Reading a Binding Site Through Its Substitutions

A proline on a loop, held between a leucine and a glycine, is the most distinctive feature of this site. Proline offers a firm, nonpolar surface, and its neighbors leave backbone within reach of a hydrogen bond. The target is a monooxygenase from Bauldia sp., and the sequence used may be one domain of it. The binder is a 65-residue miniprotein built mostly of helices. All structures and outcomes here are computed predictions; nothing has been measured in an assay.

Target sequence: MRQTICFTIPLLPGATDVDRDEMLACWRGDRATQHRASRARHGITREATWIQQTPMGDVAIVLLESDDLAASLSGIAASDEPFDAWFRSHVKTVHGVDLAAGMHLPEQILDYAA
Starting binder sequence: MEDFSSEFLARYKEAIEKESGFKLPNVSEESLRKSARWVYRNGEKESKRSPLVKILYPLIKKDGR

The two are predicted to dock like this:
Amino acid sequence: MRQTICFTIPLLPGATDVDRDEMLACWRGDRATQHRASRARHGITREATWIQQTPMGDVAIVLLESDDLAASLSGIAASDEPFDAWFRSHVKTVHGVDLAAGMHLPEQILDYAA
Amino acid sequence: MEDFSSEFLARYKEAIEKESGFKLPNVSEESLRKSARWVYRNGEKESKRSPLVKILYPLIKKDGR
């Protein structure tokens, strides 16, 4: 059964433009190829990110889908592949979060599909 | 002065955590320094759009110099 998770992470003051640029780079070219290979390697079947401004600071909103999210997240956290190492470093830089240390995941409370 | 002490960056981190509600247990000093430099350079302008920056900017101007 496919698993879906959606969560927020903060953006450090001043990091929003960097995060936007780096994520948009994943839409085309070599970065898109590297990103696709990474997510296939870890079984992630969908990934989307939004930036939202809030009074408490900017946040990224992240959606991930996988048939085994625990394995997918563990794989990204532990991977030595160059793109995966870059991705963890990027997240640490713009969000102040270390994916290698794990994350508290949100509780899903509603799931409707037409 | 844009080279912030480690002591100041720890206070900056705590201020972000307090006002945002997020914890940043593994944020690097380098990331905090980049963020603090940005607030130093842009904080007067950005305070108009961001309540978080409005709170952080006086801290940077007072103790970051």
């Amino acid at each position: 059964m496919r698993q879906t998770i959606c969560f927020t992470i903060p953006l450090l003051p001043g990091a929003t433009d960097v995060d936007r640029d780096e994520m948009l780079a994943c839409w085309r070219g070599d970065r898109a190829t590297q990103h696709r290979a990474s997510r296939a390697r870890h079984g992630i079947t969908r990934e989307a990110t939004w930036i939202q401004q809030t009074p408490m600071g900017d946040v990224a909103i992240v959606l991930l889908e996988s048939d085994d999210l625990a394995a997918s997240l563990s794989g990204i956290a532990a991977s030595d592949e160059p793109f995966d190492a870059w991705f963890r470093s990027h997240v640490k830089t713009v969000h102040g979060v270390d994916l290698a240390a794990g994350m508290h995941l949100p509780e899903q409370i509603l799931d409707y599909a037409a | 002065m844009e080279d912030f002490s480690s002591e100041f960056l720890a206070r900056y981190k705590e201020a972000i955590e307090k006002e945002s509600g997020f914890k940043l247990p593994n944020v690097s000093e380098e990331s905090l320094r980049k963020s603090a430099r940005w607030v130093y350079r842009n904080g007067e302008k950005e305070s108009k759009r961001s309540p978080l920056v409005k709170i952080l900017y006086p801290l940077i101007k007072k103790d970051g110099r």

The proline is P13 of the target. In the starting design, binder residues I16, W38 and L56 pack against it, and the side chain of binder S35 hydrogen-bonds to its backbone. Binder F22 covers a nonpolar patch made by target I9, P10 and V59, while binder P51 and L52 sit over target P55, M56 and G57. Each candidate below is compared with the reference, meaning the best design so far. Try to guess each answer before reading on.

Does I16L + F22G improve complementarity at the interface with the target? In the reference, I16 on the binder's first helix packs on target P13, and F22, on a loop, covers target I9, P10 and V59. No, binding is predicted to worsen, and by a wide margin. The model no longer settles on a placement for either new residue. Glycine has no side chain to fill the space of a phenylalanine, which probably matters, though the pair can't be separated.

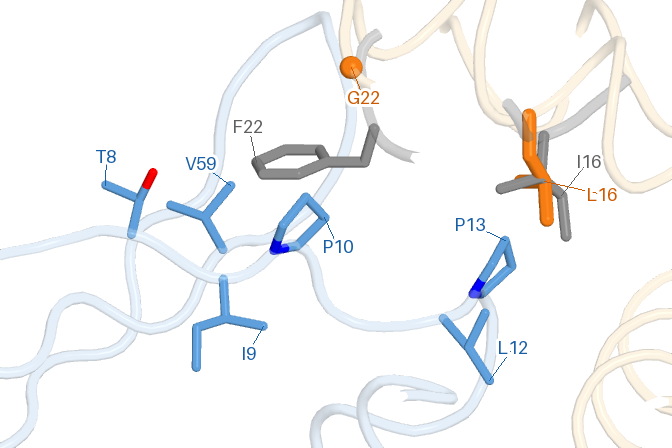
Close-up of I16L and F22G near target residues T8, I9, P10, L12, P13 and V59, with the old side chains gray, the new ones orange and the target blue. Only one of the repeated predictions is pictured each time, with dashes for its possible hydrogen bonds; the text counts only contacts that most of the models share.

Is V27N + S31G a neutral change as far as binding goes? Binder V27, on a loop, packs on target G96; S31, on the second helix, only just reaches target L12, K92 and T93. No, it's predicted to be strongly detrimental. N27 holds no lasting contact, and G31 sits as loosely as the serine did. Binder N26 and S28 pick up contacts with target D98 and G96, but L52 loses G57 and L56 loses P13. Swapping a nonpolar side chain for a polar one is a likely contributor.

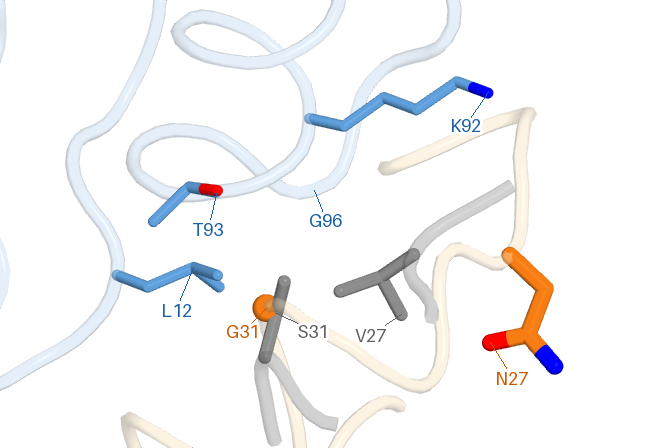
Close-up of V27N and S31G near target residues L12, K92, T93 and G96.

Would the P51E variant bind the target weaker than the reference, or stronger? Binder P51, on the third helix, packs on target P55. Weaker, most likely, with a large predicted drop. Yet E51 still packs on P55 and adds a hydrogen bond between the two backbones, and binder L24 gains target L12. The contacts do not explain this result.

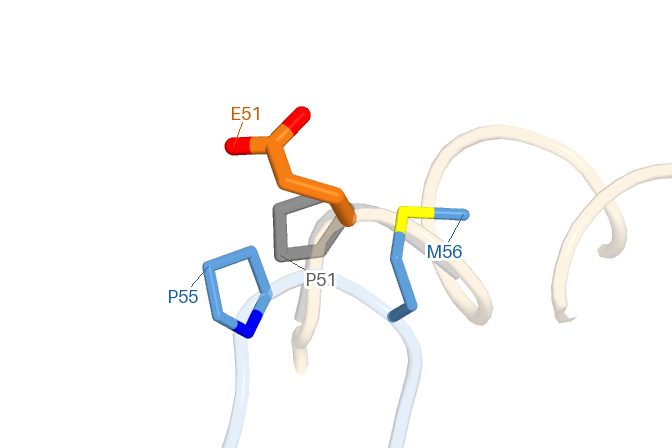
Close-up of P51E near target residues P55 and M56.

Does E19I + S28F compromise recognition of the target? Both binder residues sit at the margin: E19 grazes target M56, and S28 grazes target K92. Yes, recognition is predicted to be badly compromised. Neither new side chain has a trustworthy position in the model. Two larger nonpolar groups in place of polar ones may disturb the fit, but which of them matters is unknown.

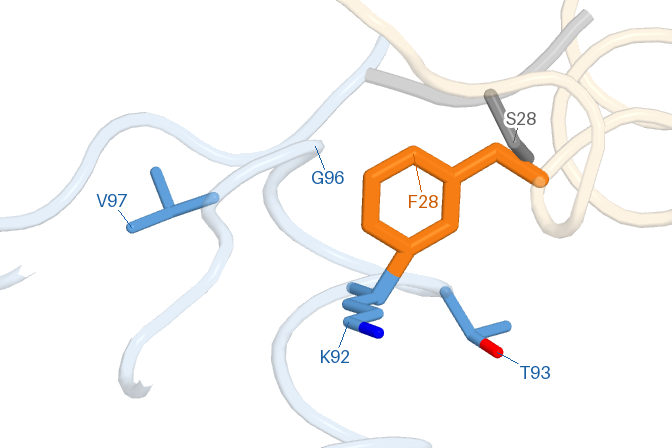
Close-up of S28F near target residues K92, T93, G96 and V97.

Does N26Q improve complementarity at the interface with the target? Binder N26, on a loop, packs on target D98. No, predicted binding is unchanged, so the reference stays. Q26 keeps D98 and also reaches target A101, while binder V27 gains L12. Glutamine is asparagine with a slightly longer side chain, so a mild effect is reasonable.

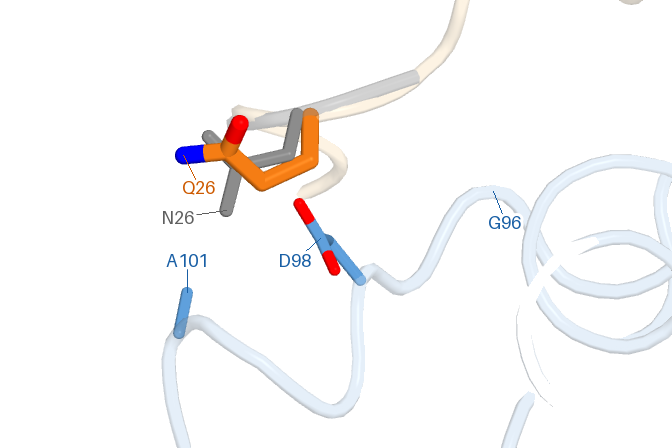
Close-up of N26Q near target residues G96, D98 and A101.

Is P58K a neutral change as far as binding goes? Binder P58, on the third helix, has no lasting contact with the target. No, it's predicted to be beneficial, and P58K is carried into the reference. K58 doesn't touch the target either; the one new contact is binder V27 on target L12. Lysine suits a helix better than proline does, so the benefit may come through the binder's own fold.

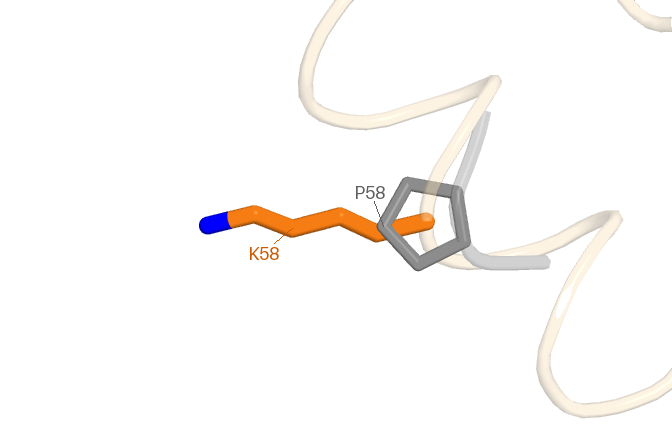
Close-up of P58K, with no target residue close enough to be drawn.

Would the R11K + K34I variant bind the target weaker than the reference, or stronger? Neither R11, on the first helix, nor K34, on the second, holds a lasting contact with the target. Probably neither; the two are predicted to be roughly equal, and the reference stays. Both new residues remain without steady contacts, which fits the flat result.

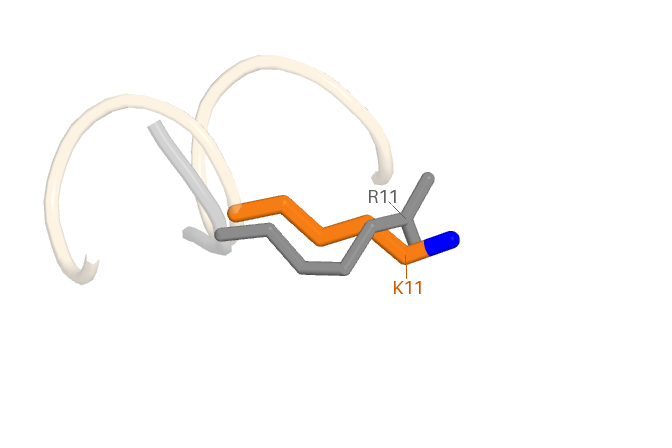
Close-up of R11K, with no target residue close enough to be drawn.

Does F22N compromise recognition of the target? In the current reference, binder F22 packs on target P10 and V59. Yes, recognition is predicted to be severely compromised. N22 keeps P10 but loses V59, and binder L52 gives up its backbone hydrogen bond with P55 and its packing on G57. This is a single substitution, so the loss belongs to it: a small polar side chain is probably a poor match for a nonpolar patch.

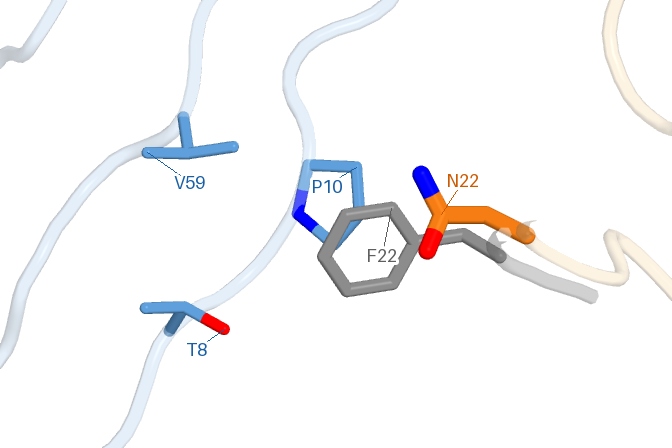
Close-up of F22N near target residues T8, P10 and V59.

Does S35N improve complementarity at the interface with the target? The side chain of binder S35, on the second helix, hydrogen-bonds to the backbone of target P13. No, binding is predicted to worsen greatly. The model gives no reliable position for N35. Asparagine can also form hydrogen bonds, so its larger size is the likelier problem.

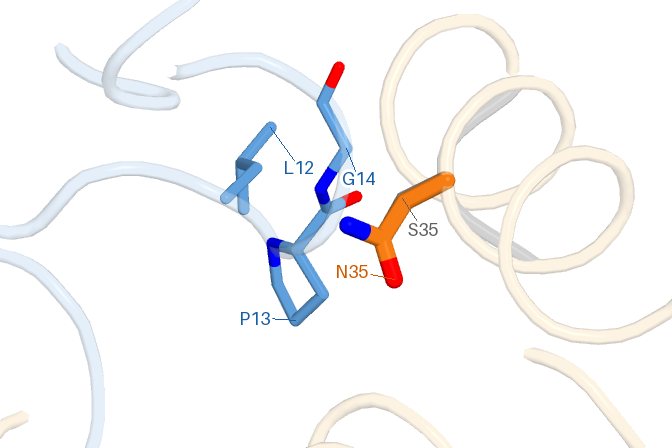
Close-up of S35N, laid onto the earlier design's pose, near target residues L12, P13 and G14.

Is N26L + L52Y a neutral change as far as binding goes? Binder N26 packs on target D98; L52 packs on target M56 and G57 and shares a backbone hydrogen bond with P55. No, it's predicted to be highly detrimental. L26 keeps D98 and adds K92, and Y52 keeps M56 and G57 and adds P13. Binder R49 and S50 gain contacts too, with Q53 and P55. Against that, L52's backbone bond is gone and F22 loses V59. Tyrosine's bulk may be displacing its surroundings, though the two substitutions can't be told apart.

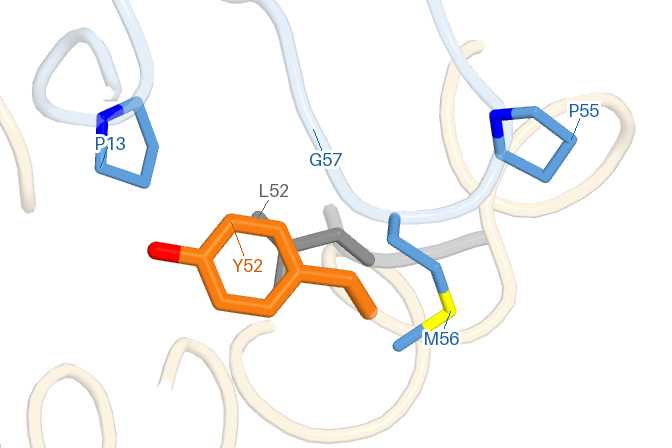
Close-up of L52Y near target residues P13, P55, M56 and G57.

Would the N26L + S35A variant bind the target weaker than the reference, or stronger? Binder N26 rests on target D98, and S35 makes its side-chain hydrogen bond to the backbone of P13. Weaker, most likely, and by a large predicted margin. Neither new residue can be placed with confidence. Alanine is small enough but can't make the serine's hydrogen bond, a plausible part of the loss.

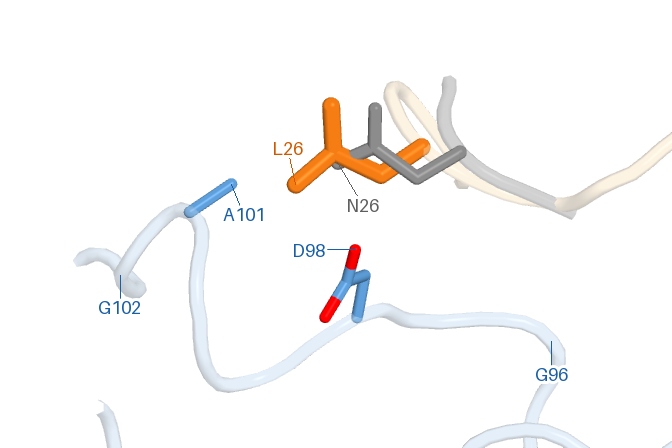
Close-up of N26L near target residues G96, D98, A101 and G102.

Does F22L + L52M compromise recognition of the target? Binder F22 covers target P10 and V59, while L52 packs on M56 and G57 and bonds to P55 through its backbone. Yes, recognition is predicted to suffer heavily. The modelled positions of both residues are unreliable. Both replacements are nonpolar, so polarity isn't the issue; the loss of the aromatic ring may be.

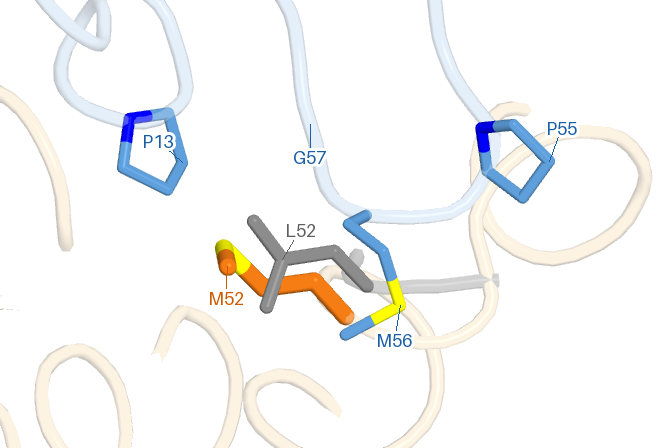
Close-up of L52M near target residues P13, P55, M56 and G57.

Does K34I + P51E improve complementarity at the interface with the target? Binder K34 has no lasting contact, and P51 packs on target P55. Yes, binding is predicted to improve, and both substitutions join the reference. E51 trades its packing for a backbone hydrogen bond with P55, binder F22 gains T8, and I34 still touches nothing steadily. P51E did badly alone in the starting design, where it made the same bond, so the contacts don't explain the reversal. Either K34I or the P58K already present could matter.

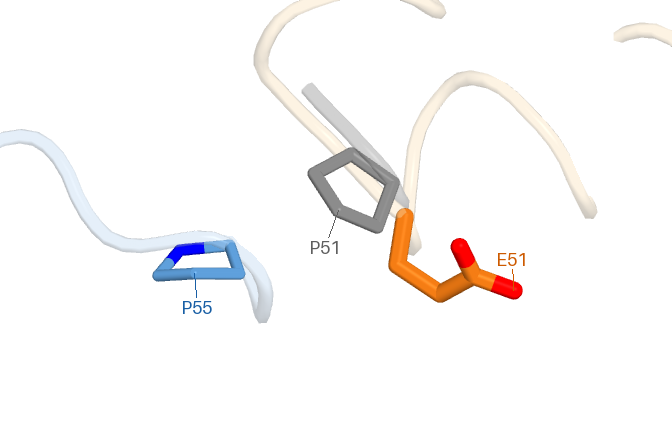
Close-up of P51E near target residue P55.

Is S35L + E51F a neutral change as far as binding goes? Binder S35 bonds through its side chain to the backbone of target P13, and E51 bonds through its backbone to P55. No, it's predicted to be very detrimental. The model places neither new residue with confidence. Leucine is larger than serine and can't hydrogen-bond through its side chain, which may account for some of the damage.

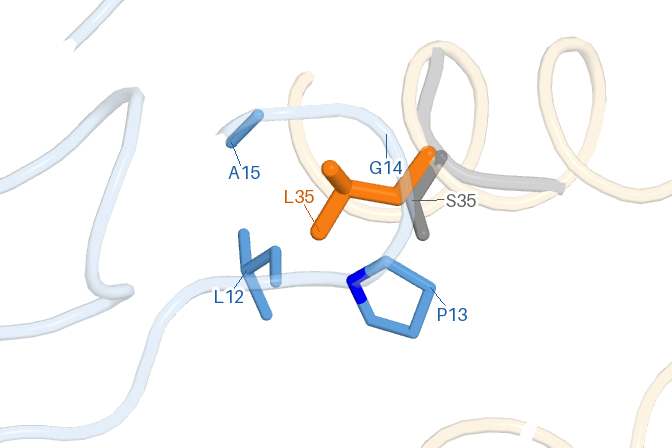
Close-up of S35L, laid onto the earlier design's pose, near target residues L12, P13, G14 and A15.

Would the F22I + E51R variant bind the target weaker than the reference, or stronger? Binder F22 now packs on target T8, I9, P10 and V59, and E51 holds its backbone bond with P55. Weaker, most likely, with a large predicted loss. I22 keeps only P10. R51 keeps the backbone bond and adds M56, but binder I16 loses P13, V27 loses L12 and L52 loses its bond with P55. Isoleucine is nonpolar but smaller and not aromatic, so it probably covers the patch less well.

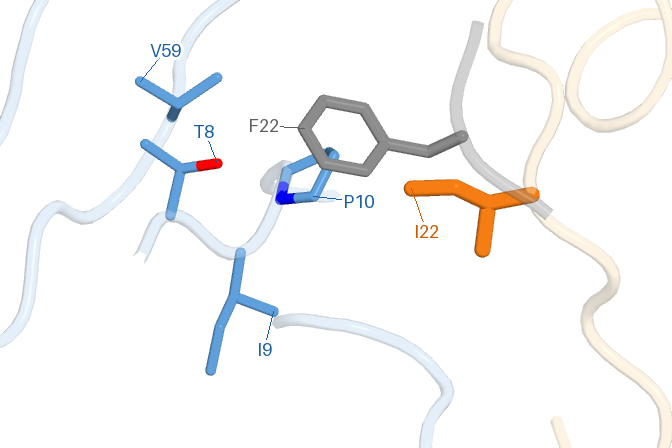
Close-up of F22I near target residues T8, I9, P10 and V59.

Does N42D + V53I compromise recognition of the target? Neither N42, on the binder's second helix, nor V53, on its third, has a lasting contact. No, recognition is predicted to improve, and both substitutions are kept. D42 still touches nothing, and I53 just reaches target P13 and G14. Elsewhere, the side chain of binder S31 bonds to the backbone of K92, I34 packs on T93 and W38 adds A15, while F22 loses T8 and I9 and N26 loses D98. Isoleucine's slightly larger side chain may help, but the pair shares the credit.

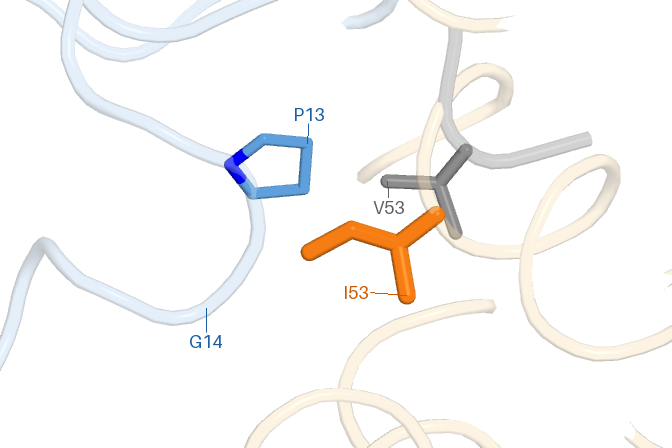
Close-up of V53I near target residues P13 and G14.

That candidate is the best design overall, carrying P58K, K34I, P51E, N42D and V53I. It is predicted to bind far better than the starting design.

Final binder sequence: MEDFSSEFLARYKEAIEKESGFKLPNVSEESLRISARWVYRDGEKESKRSELIKILYKLIKKDGR

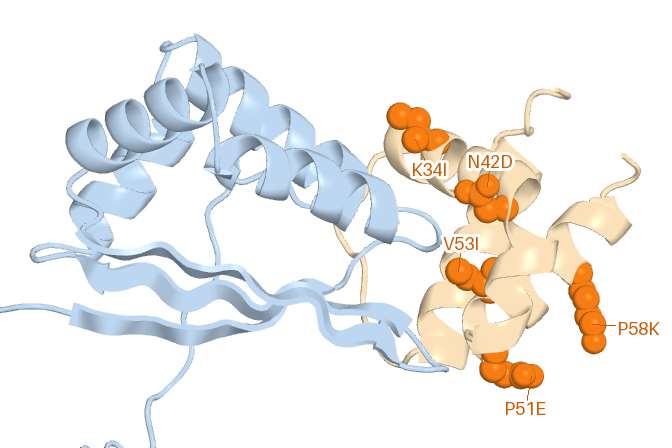
The whole final complex, with the target pale blue, the binder pale orange and the side chains that differ from the start shown as orange spheres.

What does this target want from a binder? The predictions favor a large aromatic side chain at position 22, over target P10 and V59. Asparagine fails there on its own, and glycine, leucine and isoleucine fail in company. At position 35 they favor serine, small and able to hydrogen-bond to the backbone of P13. Asparagine fails alone, while alanine and leucine fail only in pairs, so those two are less certain.

Around P13, nonpolar side chains carry the contact: I16, W38, V39 and L56 in the final model. Of these, only I16 was varied, and never alone. Leucine at 52 is worth keeping beside P55 and M56, although tyrosine and methionine were each tested only with a second substitution. A nonpolar residue at 27 suits L12 and G96, with the same caution. Position 26 tolerates glutamine. Binder R49 pairs its charge with target D58 in the final model, a contact no substitution tested directly.

Glutamate at 51 depends on its setting, so judge it with its neighbors. Avoid shrinking or polarizing position 22, enlarging position 35, or assuming that more contacts mean stronger predicted binding. Residues away from the target deserve attention too: P58K helps in the predictions without touching it.